User: The target is a DUF86 domain-containing protein, or possibly one domain of it: MAQLIRITPNKARAASILRMVESTLEMISMLDANRFPSHIVREYYEALRELISIRLLLDGYIVKGEGAHKHMIHYLGEKNLLPLEDRKLIDELREIRNHISYDGFFVEAAYLQRKRLPILDVVTKLKKLISV

The starting binder is a nanobody: EVQLVESGGGLVQPGGSLRLSCAASGSISDLNGMAWYRQAPGKGRELVAGILSSGDTIYADSVKGRFTISRDNAKNTLYLQMNSLRPEDTAVYYCAFFIWRPGTGYSYDYWGQGTLVTVSS

Structure prediction before any mutation:
Amino acid sequence: MAQLIRITPNKARAASILRMVESTLEMISMLDANRFPSHIVREYYEALRELISIRLLLDGYIVKGEGAHKHMIHYLGEKNLLPLEDRKLIDELREIRNHISYDGFFVEAAYLQRKRLPILDVVTKLKKLISV
Amino acid sequence: EVQLVESGGGLVQPGGSLRLSCAASGSISDLNGMAWYRQAPGKGRELVAGILSSGDTIYADSVKGRFTISRDNAKNTLYLQMNSLRPEDTAVYYCAFFIWRPGTGYSYDYWGQGTLVTVSS
């Protein structure tokens, strides 16, 4: 069961994670979306998860335990930080990422083509939430 | 629903310019974003430029500084100004609209039929 653990807000750690997120997004922009759609979707999810964790760190929390990723998404809803439809997209990507990891699932290029702009929209919204 | 009609494609010499237009009909009040994609012969479809729901613009690295995406809300029209065109820009260009439905959370994607841009001497 996931636990929301109170910590002292940590701006330095948040800044370090943000640098990694930017590096991940740059790497994604260099990948051929027709050849590597599964890798790109997985890395988009990891970037989104890390952006959420930055917001938690700034609010003085971390999430640990089973189901932590899903709990992080729920946190955004509980704090009215991100609309339901955006949270649904993140959760959809979480499920796909799990299938890639456990089931060897391949994402079709057409899926990424349809979802890339909505995904980037959520990335932009999360970046604005952590802007100081 | 939403119907998209592209125009403005054609044959142009390297270094030239073209302006693509995409006229939308129907309700567009729920848009998440708008984009231009392109597909060169034997290649997959790739994102060229987009306008996010925030109004922010994004561009593929290969077109940054040369292409400009814009929207005229009064005319329900999406534009792509293409400058300093190169042979590598030769492709069928498609506009795409992404529709957000309140309460359901599902995005719908609508595509035009495409307009051919040929950059050749």
């Amino acid at each position: 069961m996931a636990q929301l653990i109170r910590i002292t807000p940590n701006k330095a750690r948040a800044a370090s994670i943000l640098r990694m997120v930017e590096s991940t997004l740059e790497m994604i922009s260099m990948l051929d979306a027709n050849r590597f759609p599964s890798h790109i979707v997985r890395e988009y999810y990891e970037a989104l998860r890390e952006l959420i964790s930055i917001r938690l760190l700034l609010d003085g929390y971390i999430v640990k335990g089973e189901g932590a990723h899903k709990h992080m998404i729920h946190y955004l809803g509980e704090k009215n930080l991100l609309p339901l439809e955006d949270r649904k997209l993140i959760d959809e990507l979480r499920e796909i990422r799990n299938h890639i990891s456990y089931d060897g699932f391949f994402v079709e290029a057409a899926y990424l083509q349809r979802k890339r702009l909505p995904i980037l929209d959520v990335v932009t919204k999360l970046k604005k939430l952590i802007s100081v | 629903e939403v119907q998209l009609v592209e125009s403005g494609g054609g044959l142009v010499q390297p270094g030239g310019s073209l302006r693509l237009s995409c006229a939308a009909s129907g309700s567009i009040s729920d848009l998440n974003g708008m984009a231009w994609y392109r597909q060169a012969p034997g290649k997959g479809r790739e994102l060229v430029a987009g306008i996010l729901s925030s109004g922010d613009t994004i561009y593929a690295d290969s077109v940054k500084g040369r292409f400009t995406i814009s929207r005229d809300n009064a005319k329900n029209t999406l534009y792509l100004q293409m400058n300093s065109l190169r042979p590598e820009d030769t492709a069928v260009y498609y506009c795409a609209f992404f529709i957000w439905r309140p309460g359901t959370g599902y995005s719908y994607d609508y595509w035009g039929q495409g307009t051919l841009v040929t950059v050749s001497s």

How does it sit?

Expert: It lies against a helical stretch of the target. With each chain numbered sequentially, binder Ala35, Leu52 and Phe98 gather around target Leu117, while framework residues Tyr37, Arg45 and Trp111 meet target Gln113. CDR2 makes polar contacts with target Asp121 and Lys128, and CDR3 reaches target Glu85 and Arg114. All structures here, and all verdicts on whether a swap helps, harms or preserves binding, come from computation, not measurement.

User: Take that design as the reference. What does Phe98 to Lys do?

Expert: Predicted binding is much weaker. This CDR3 ring rests against target Arg114 and Leu117, and the variant has no reliable pose. Lysine probably fits poorly because it puts positive charge beside an arginine and a hydrophobic side chain.

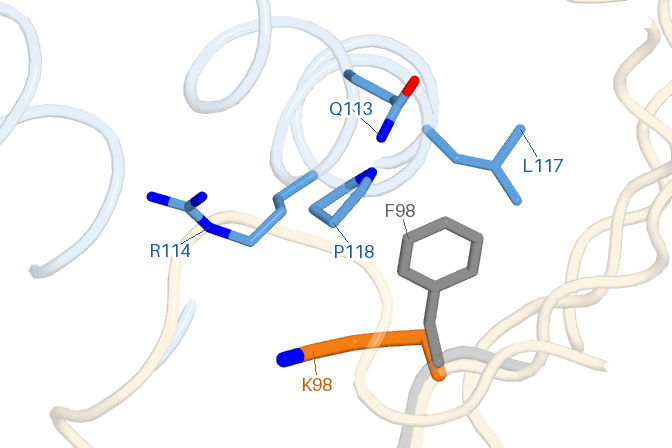
Phe98 to Lys, overlaid on the reference pose near target Arg114 and Leu117, with the old side chain gray, the new one orange and target residues blue. These views use one predicted model apiece and draw its polar contacts as dashes; the text follows the consensus of the predictions, so the two can differ.

User: And Gly105 to Met?

Expert: That swap is predicted to be deleterious. The backbone of this CDR3 glycine hydrogen-bonds to target Glu85, whereas the methionine variant cannot be placed with confidence. The loop may need glycine's flexibility or small size.

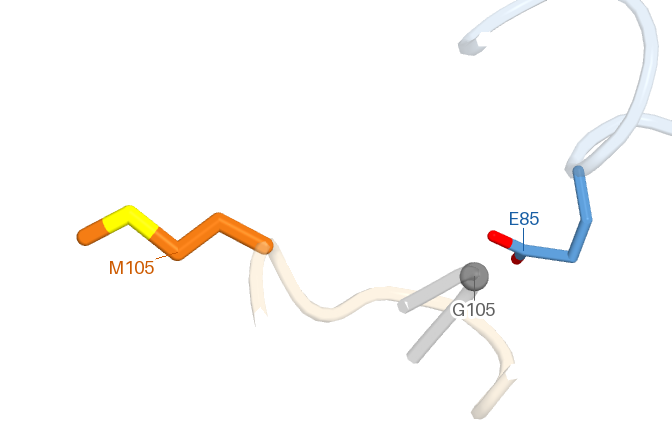
Gly105 to Met, overlaid on the reference pose beside target Glu85.

User: What about Asp56 to Gly, in CDR2?

Expert: Predicted binding is far weaker. Aspartate forms a salt bridge with target Lys128, which glycine cannot do, and no dependable pose emerges. Both the lost charge and a looser loop could contribute.

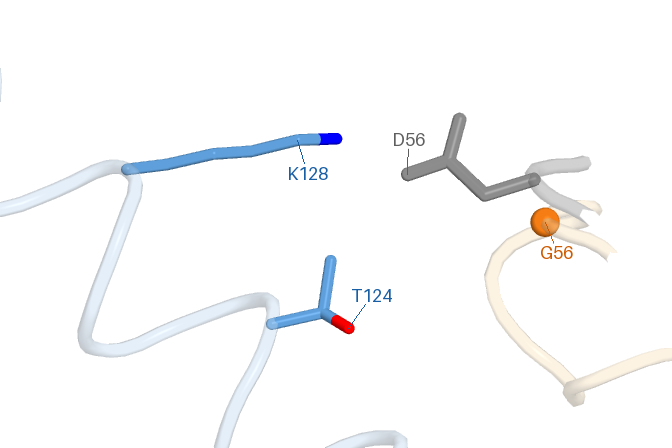
Asp56 to Gly, with target Thr124 and Lys128.

User: How does Leu52 to Asn fare?

Expert: It is predicted to be strongly deleterious. This CDR2 leucine lies against target Leu117, Leu120 and Asp121; with asparagine, the arrangement is uncertain. A polar amide is probably a poor partner for the two target leucines.

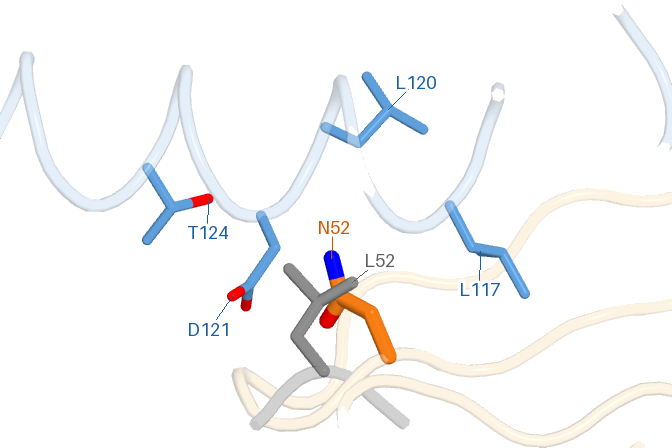
Leu52 to Asn, with target Leu117, Leu120, Asp121 and Thr124.

User: What happens with Gly33 to Ile, in CDR1?

Expert: Predicted binding is weaker. Glycine only grazes target Leu117, and the isoleucine variant finds no convincing pose. A bulky, branched hydrophobic group may not suit a spot so close to target Asp121.

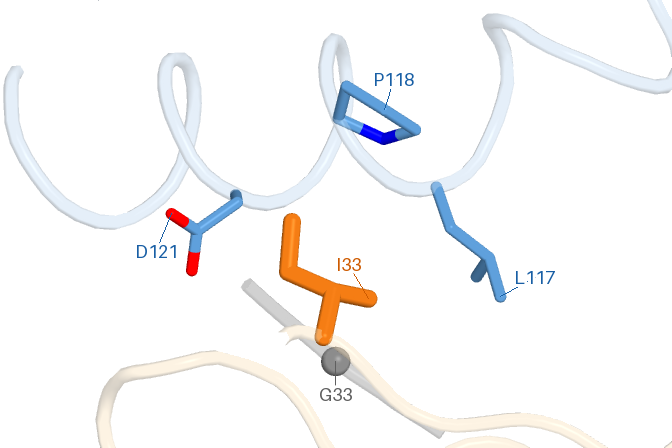
Gly33 to Ile, with target Leu117, Pro118 and Asp121.

User: And Phe98 to Pro?

Expert: Predicted binding is much weaker, with no trustworthy pose. Proline removes the aromatic ring from target Arg114 and Leu117, and may also distort the strand leading into CDR3.

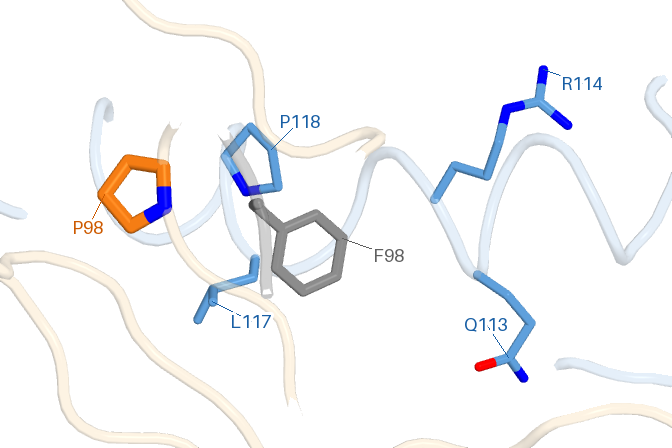
Phe98 to Pro, with target Gln113, Arg114, Leu117 and Pro118.

User: What does Trp100 to Arg do?

Expert: It is predicted to be beneficial, and this variant becomes the reference. Tryptophan in CDR3 leans on target Glu85. Arginine keeps that contact and adds a salt bridge to target Asp86, while binder Leu52 picks up target Thr124. Positive charge plausibly suits this acidic pair better than an uncharged ring.

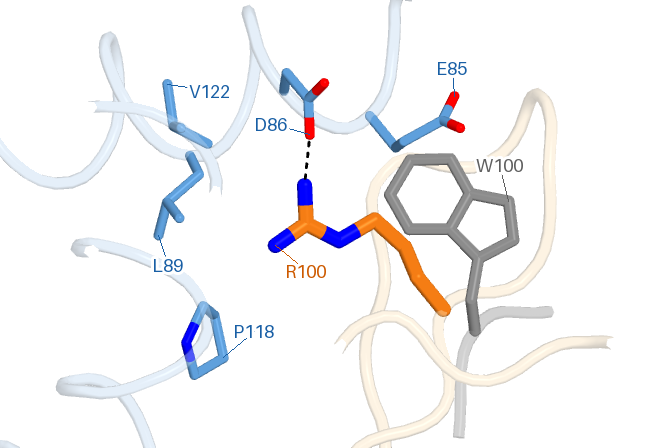
Trp100 to Arg, with target Glu85, Asp86, Leu89 and Pro118.

User: With Arg100 in place, how about Gly50 to Ile?

Expert: Predicted binding is far weaker. Gly50, in CDR2, just brushes target Leu117, and the variant's placement is unresolved. The absence of a side chain may be what leaves room for that leucine.

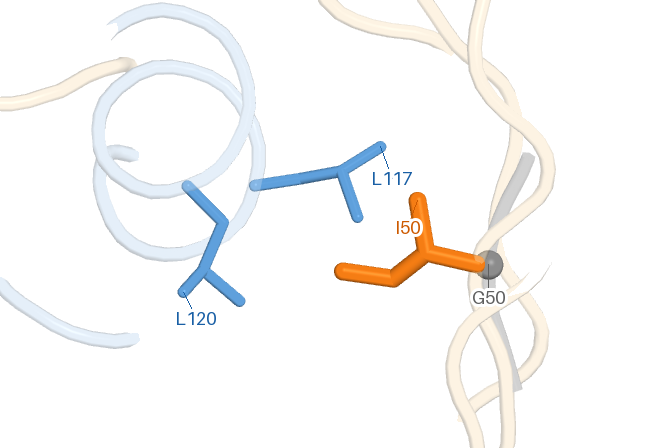
Gly50 to Ile, overlaid on the reference pose near target Leu117 and Leu120.

User: And Phe98 to Tyr?

Expert: The swap is predicted to be deleterious. Phenylalanine now contacts target Arg114, Leu117 and Pro118. Tyrosine keeps the latter two and hydrogen-bonds to target Asp121, but gives up Arg114, and binder Ala35 loses touch with target Leu117. The new bond apparently does not repay the disturbed packing.

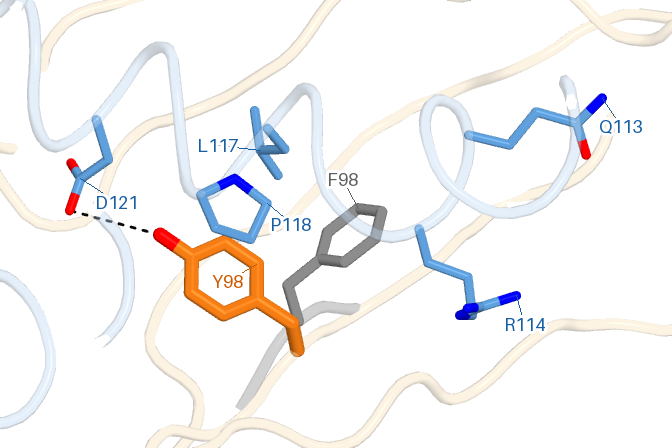
Phe98 to Tyr, with target Arg114, Leu117, Pro118 and Asp121.

User: What about Phe98 to Trp?

Expert: Predicted binding is much weaker, and no reliable pose replaces phenylalanine's fit against target Arg114, Leu117 and Pro118. The larger ring may be too bulky. Taken with lysine, proline and tyrosine, this suggests a site selective for both shape and nonpolar character.

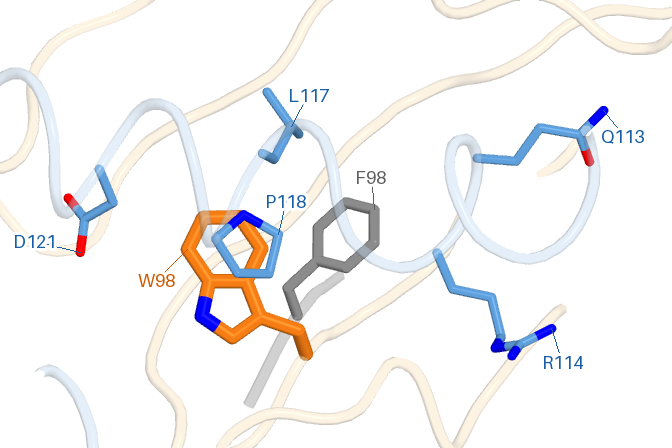
Phe98 to Trp, with target Arg114, Leu117, Pro118 and Asp121.

User: How does Ser54 to Ala fare, in CDR2?

Expert: It is predicted to be neutral, so the reference keeps serine. Serine skims target Asp121, Thr124 and Lys128; alanine skims Asp121 and Lys128, and binder Ile58 gains contact with target Leu120. The hydroxyl seems to contribute little.

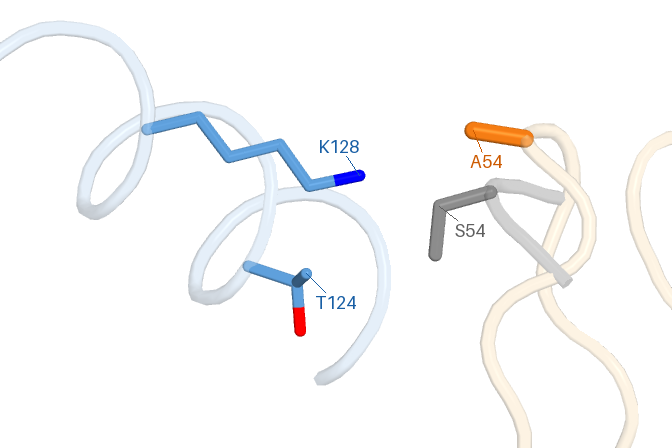
Ser54 to Ala, with target Thr124 and Lys128.

User: And Ser107 to His, in CDR3?

Expert: Predicted binding is stronger, making this the new reference. Serine hardly reaches target Lys115, whereas histidine settles against target Glu85, Asp86, Leu89 and Pro118 and hydrogen-bonds to Asp86. Binder Asn32 also gains a hydrogen bond to target Asp121, and binder Arg100 meets target Pro83. A polar ring likely suits this partly acidic, partly hydrophobic patch.

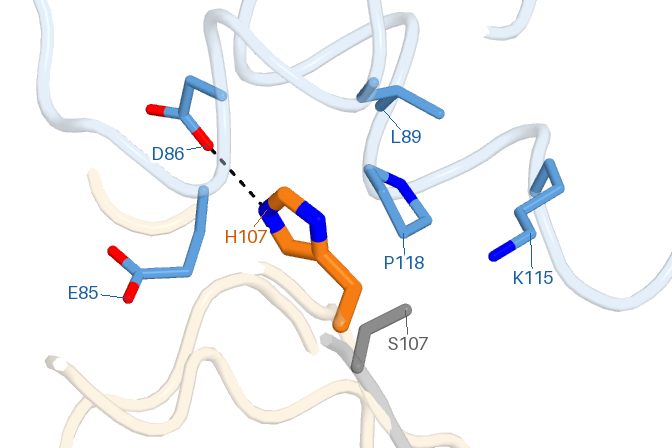
Ser107 to His, with target Glu85, Asp86, Leu89, Lys115 and Pro118.

User: What does Gly33 to Ser do?

Expert: It is predicted to be beneficial, and the reference now carries Ser33, Arg100 and His107. Glycine has no steady contact at this stage, but serine touches target Leu117 and hydrogen-bonds to target Asp121. Binder Asn32 loses its own bond to that aspartate, while binder Trp111 regains contact with target Gln113. Given the isoleucine result, this position seems to favor a small hydrogen-bond donor.

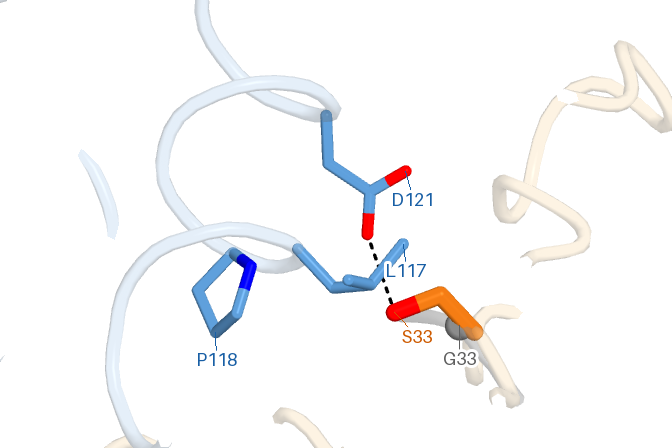
Gly33 to Ser, with target Leu117, Pro118 and Asp121.

User: How about Ser53 to Asn, in CDR2?

Expert: Predicted binding is essentially unchanged, and serine stays. It hydrogen-bonds to target Asp121 through both backbone and side chain, while asparagine keeps only the backbone bond. The side-chain bond therefore looks dispensable.

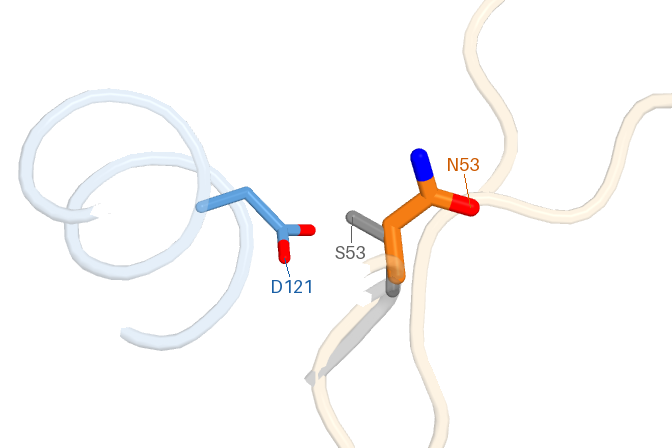
Ser53 to Asn, with target Asp121.

User: And Asp109 to Glu, in CDR3?

Expert: That is predicted to be strongly deleterious. Aspartate rests against target Arg114; glutamate does too and adds a salt bridge, but binder Arg45 loses a backbone hydrogen bond with target Asn34. The longer side chain may shift the binder, though these contacts do not readily explain so large a drop.

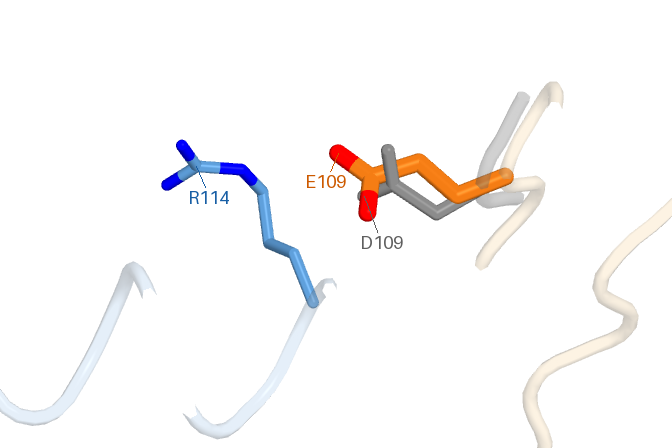
Asp109 to Glu, with target Arg114.

User: What happens with Gly105 to Lys?

Expert: Predicted binding is weaker. Glycine now only skirts target Glu85 and Lys88, and lysine does the same, so the contacts offer no explanation. As with methionine, losing glycine may constrain the loop.

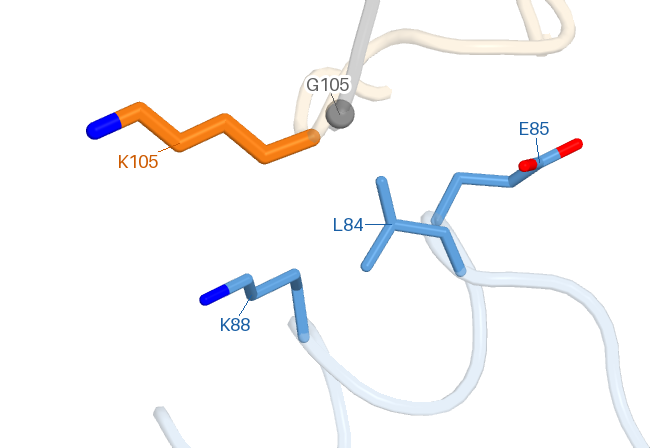
Gly105 to Lys, with target Leu84, Glu85 and Lys88.

User: And Thr104 to Asn, in the same loop?

Expert: The swap is predicted to be neutral and is not kept. A glancing contact with target Glu85 gives way to one with target Lys88, and binder Gly103 loses its backbone hydrogen bond to Glu85. This edge of the interface appears to tolerate some rearrangement.

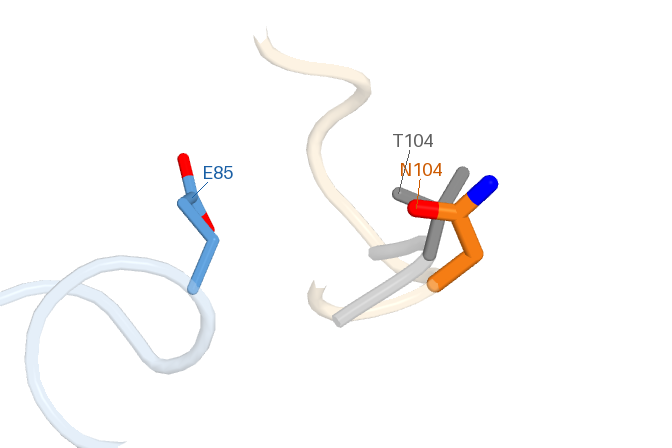
Thr104 to Asn, with target Glu85.

User: What does Leu52 to Ile do?

Expert: Predicted binding is weaker. Leucine sits against target Leu120, whereas isoleucine meets target Asp121 and Thr124. Binder Ile58 takes up the Leu120 contact, but binder Ser33 loses its hydrogen bond to target Asp121. Together with the asparagine result, this suggests that shape matters here as well as hydrophobicity.

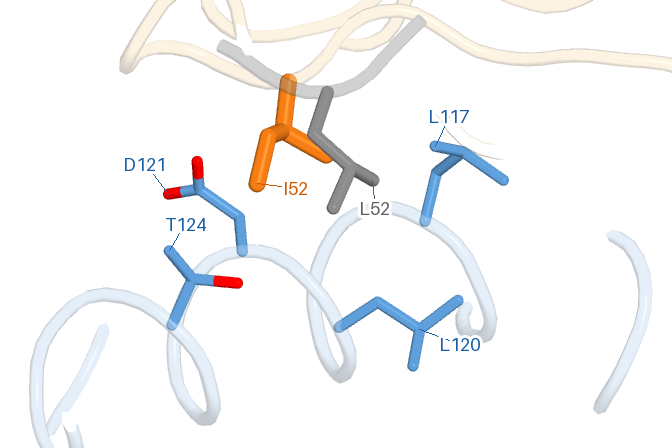
Leu52 to Ile, with target Leu117, Leu120, Asp121 and Thr124.

User: Which design comes out best overall?

Expert: The one combining Gly33 to Ser, Trp100 to Arg and Ser107 to His. Its modelled interface is confident, and its predicted binding is much stronger than that of the start.

Its sequence is: EVQLVESGGGLVQPGGSLRLSCAASGSISDLNSMAWYRQAPGKGRELVAGILSSGDTIYADSVKGRFTISRDNAKNTLYLQMNSLRPEDTAVYYCAFFIRRPGTGYHYDYWGQGTLVTVSS

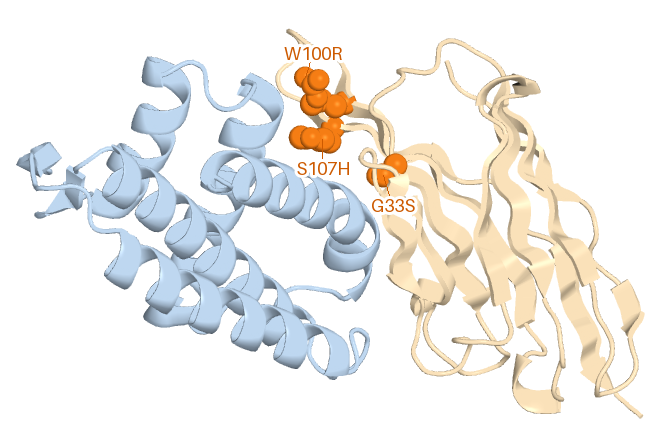
The whole final complex, with the target pale blue, the binder pale orange and the side chains that differ from the start as orange spheres.

User: So what does this target want from a binder?

Expert: The predictions favor a close-fitting, largely nonpolar center. Binder Ala35, Leu47 and Phe98 surround target Leu117, and binder Leu52 covers target Leu120. Phenylalanine at 98 and leucine at 52 outperform every replacement tried, and glycine at 50 probably supplies needed room. The framework helps too, with binder Tyr37, Arg45 and Trp111 against target Gln113.

Around that center, they favor partners for the target's acidic residues. Target Asp121 takes hydrogen bonds from binder Ser33 and Ser53. The patch at target Glu85 and Asp86 suits a polar ring at binder position 107 and arginine at 100, whose salt bridge is with Glu85 in the final model, although it also lies near the like-charged target Lys125. Binder Asp109 is best left against target Arg114, and binder Asp56 is worth keeping, even though its starting salt bridge is not among the final contacts.

Binder positions 53, 54 and 104 tolerate the modest swaps tried. The predictions argue against bulky hydrophobic groups at 33 or 50, long side chains at 105, and gaining a polar bond at the expense of the surrounding fit, as tyrosine at 98 and glutamate at 109 appear to do.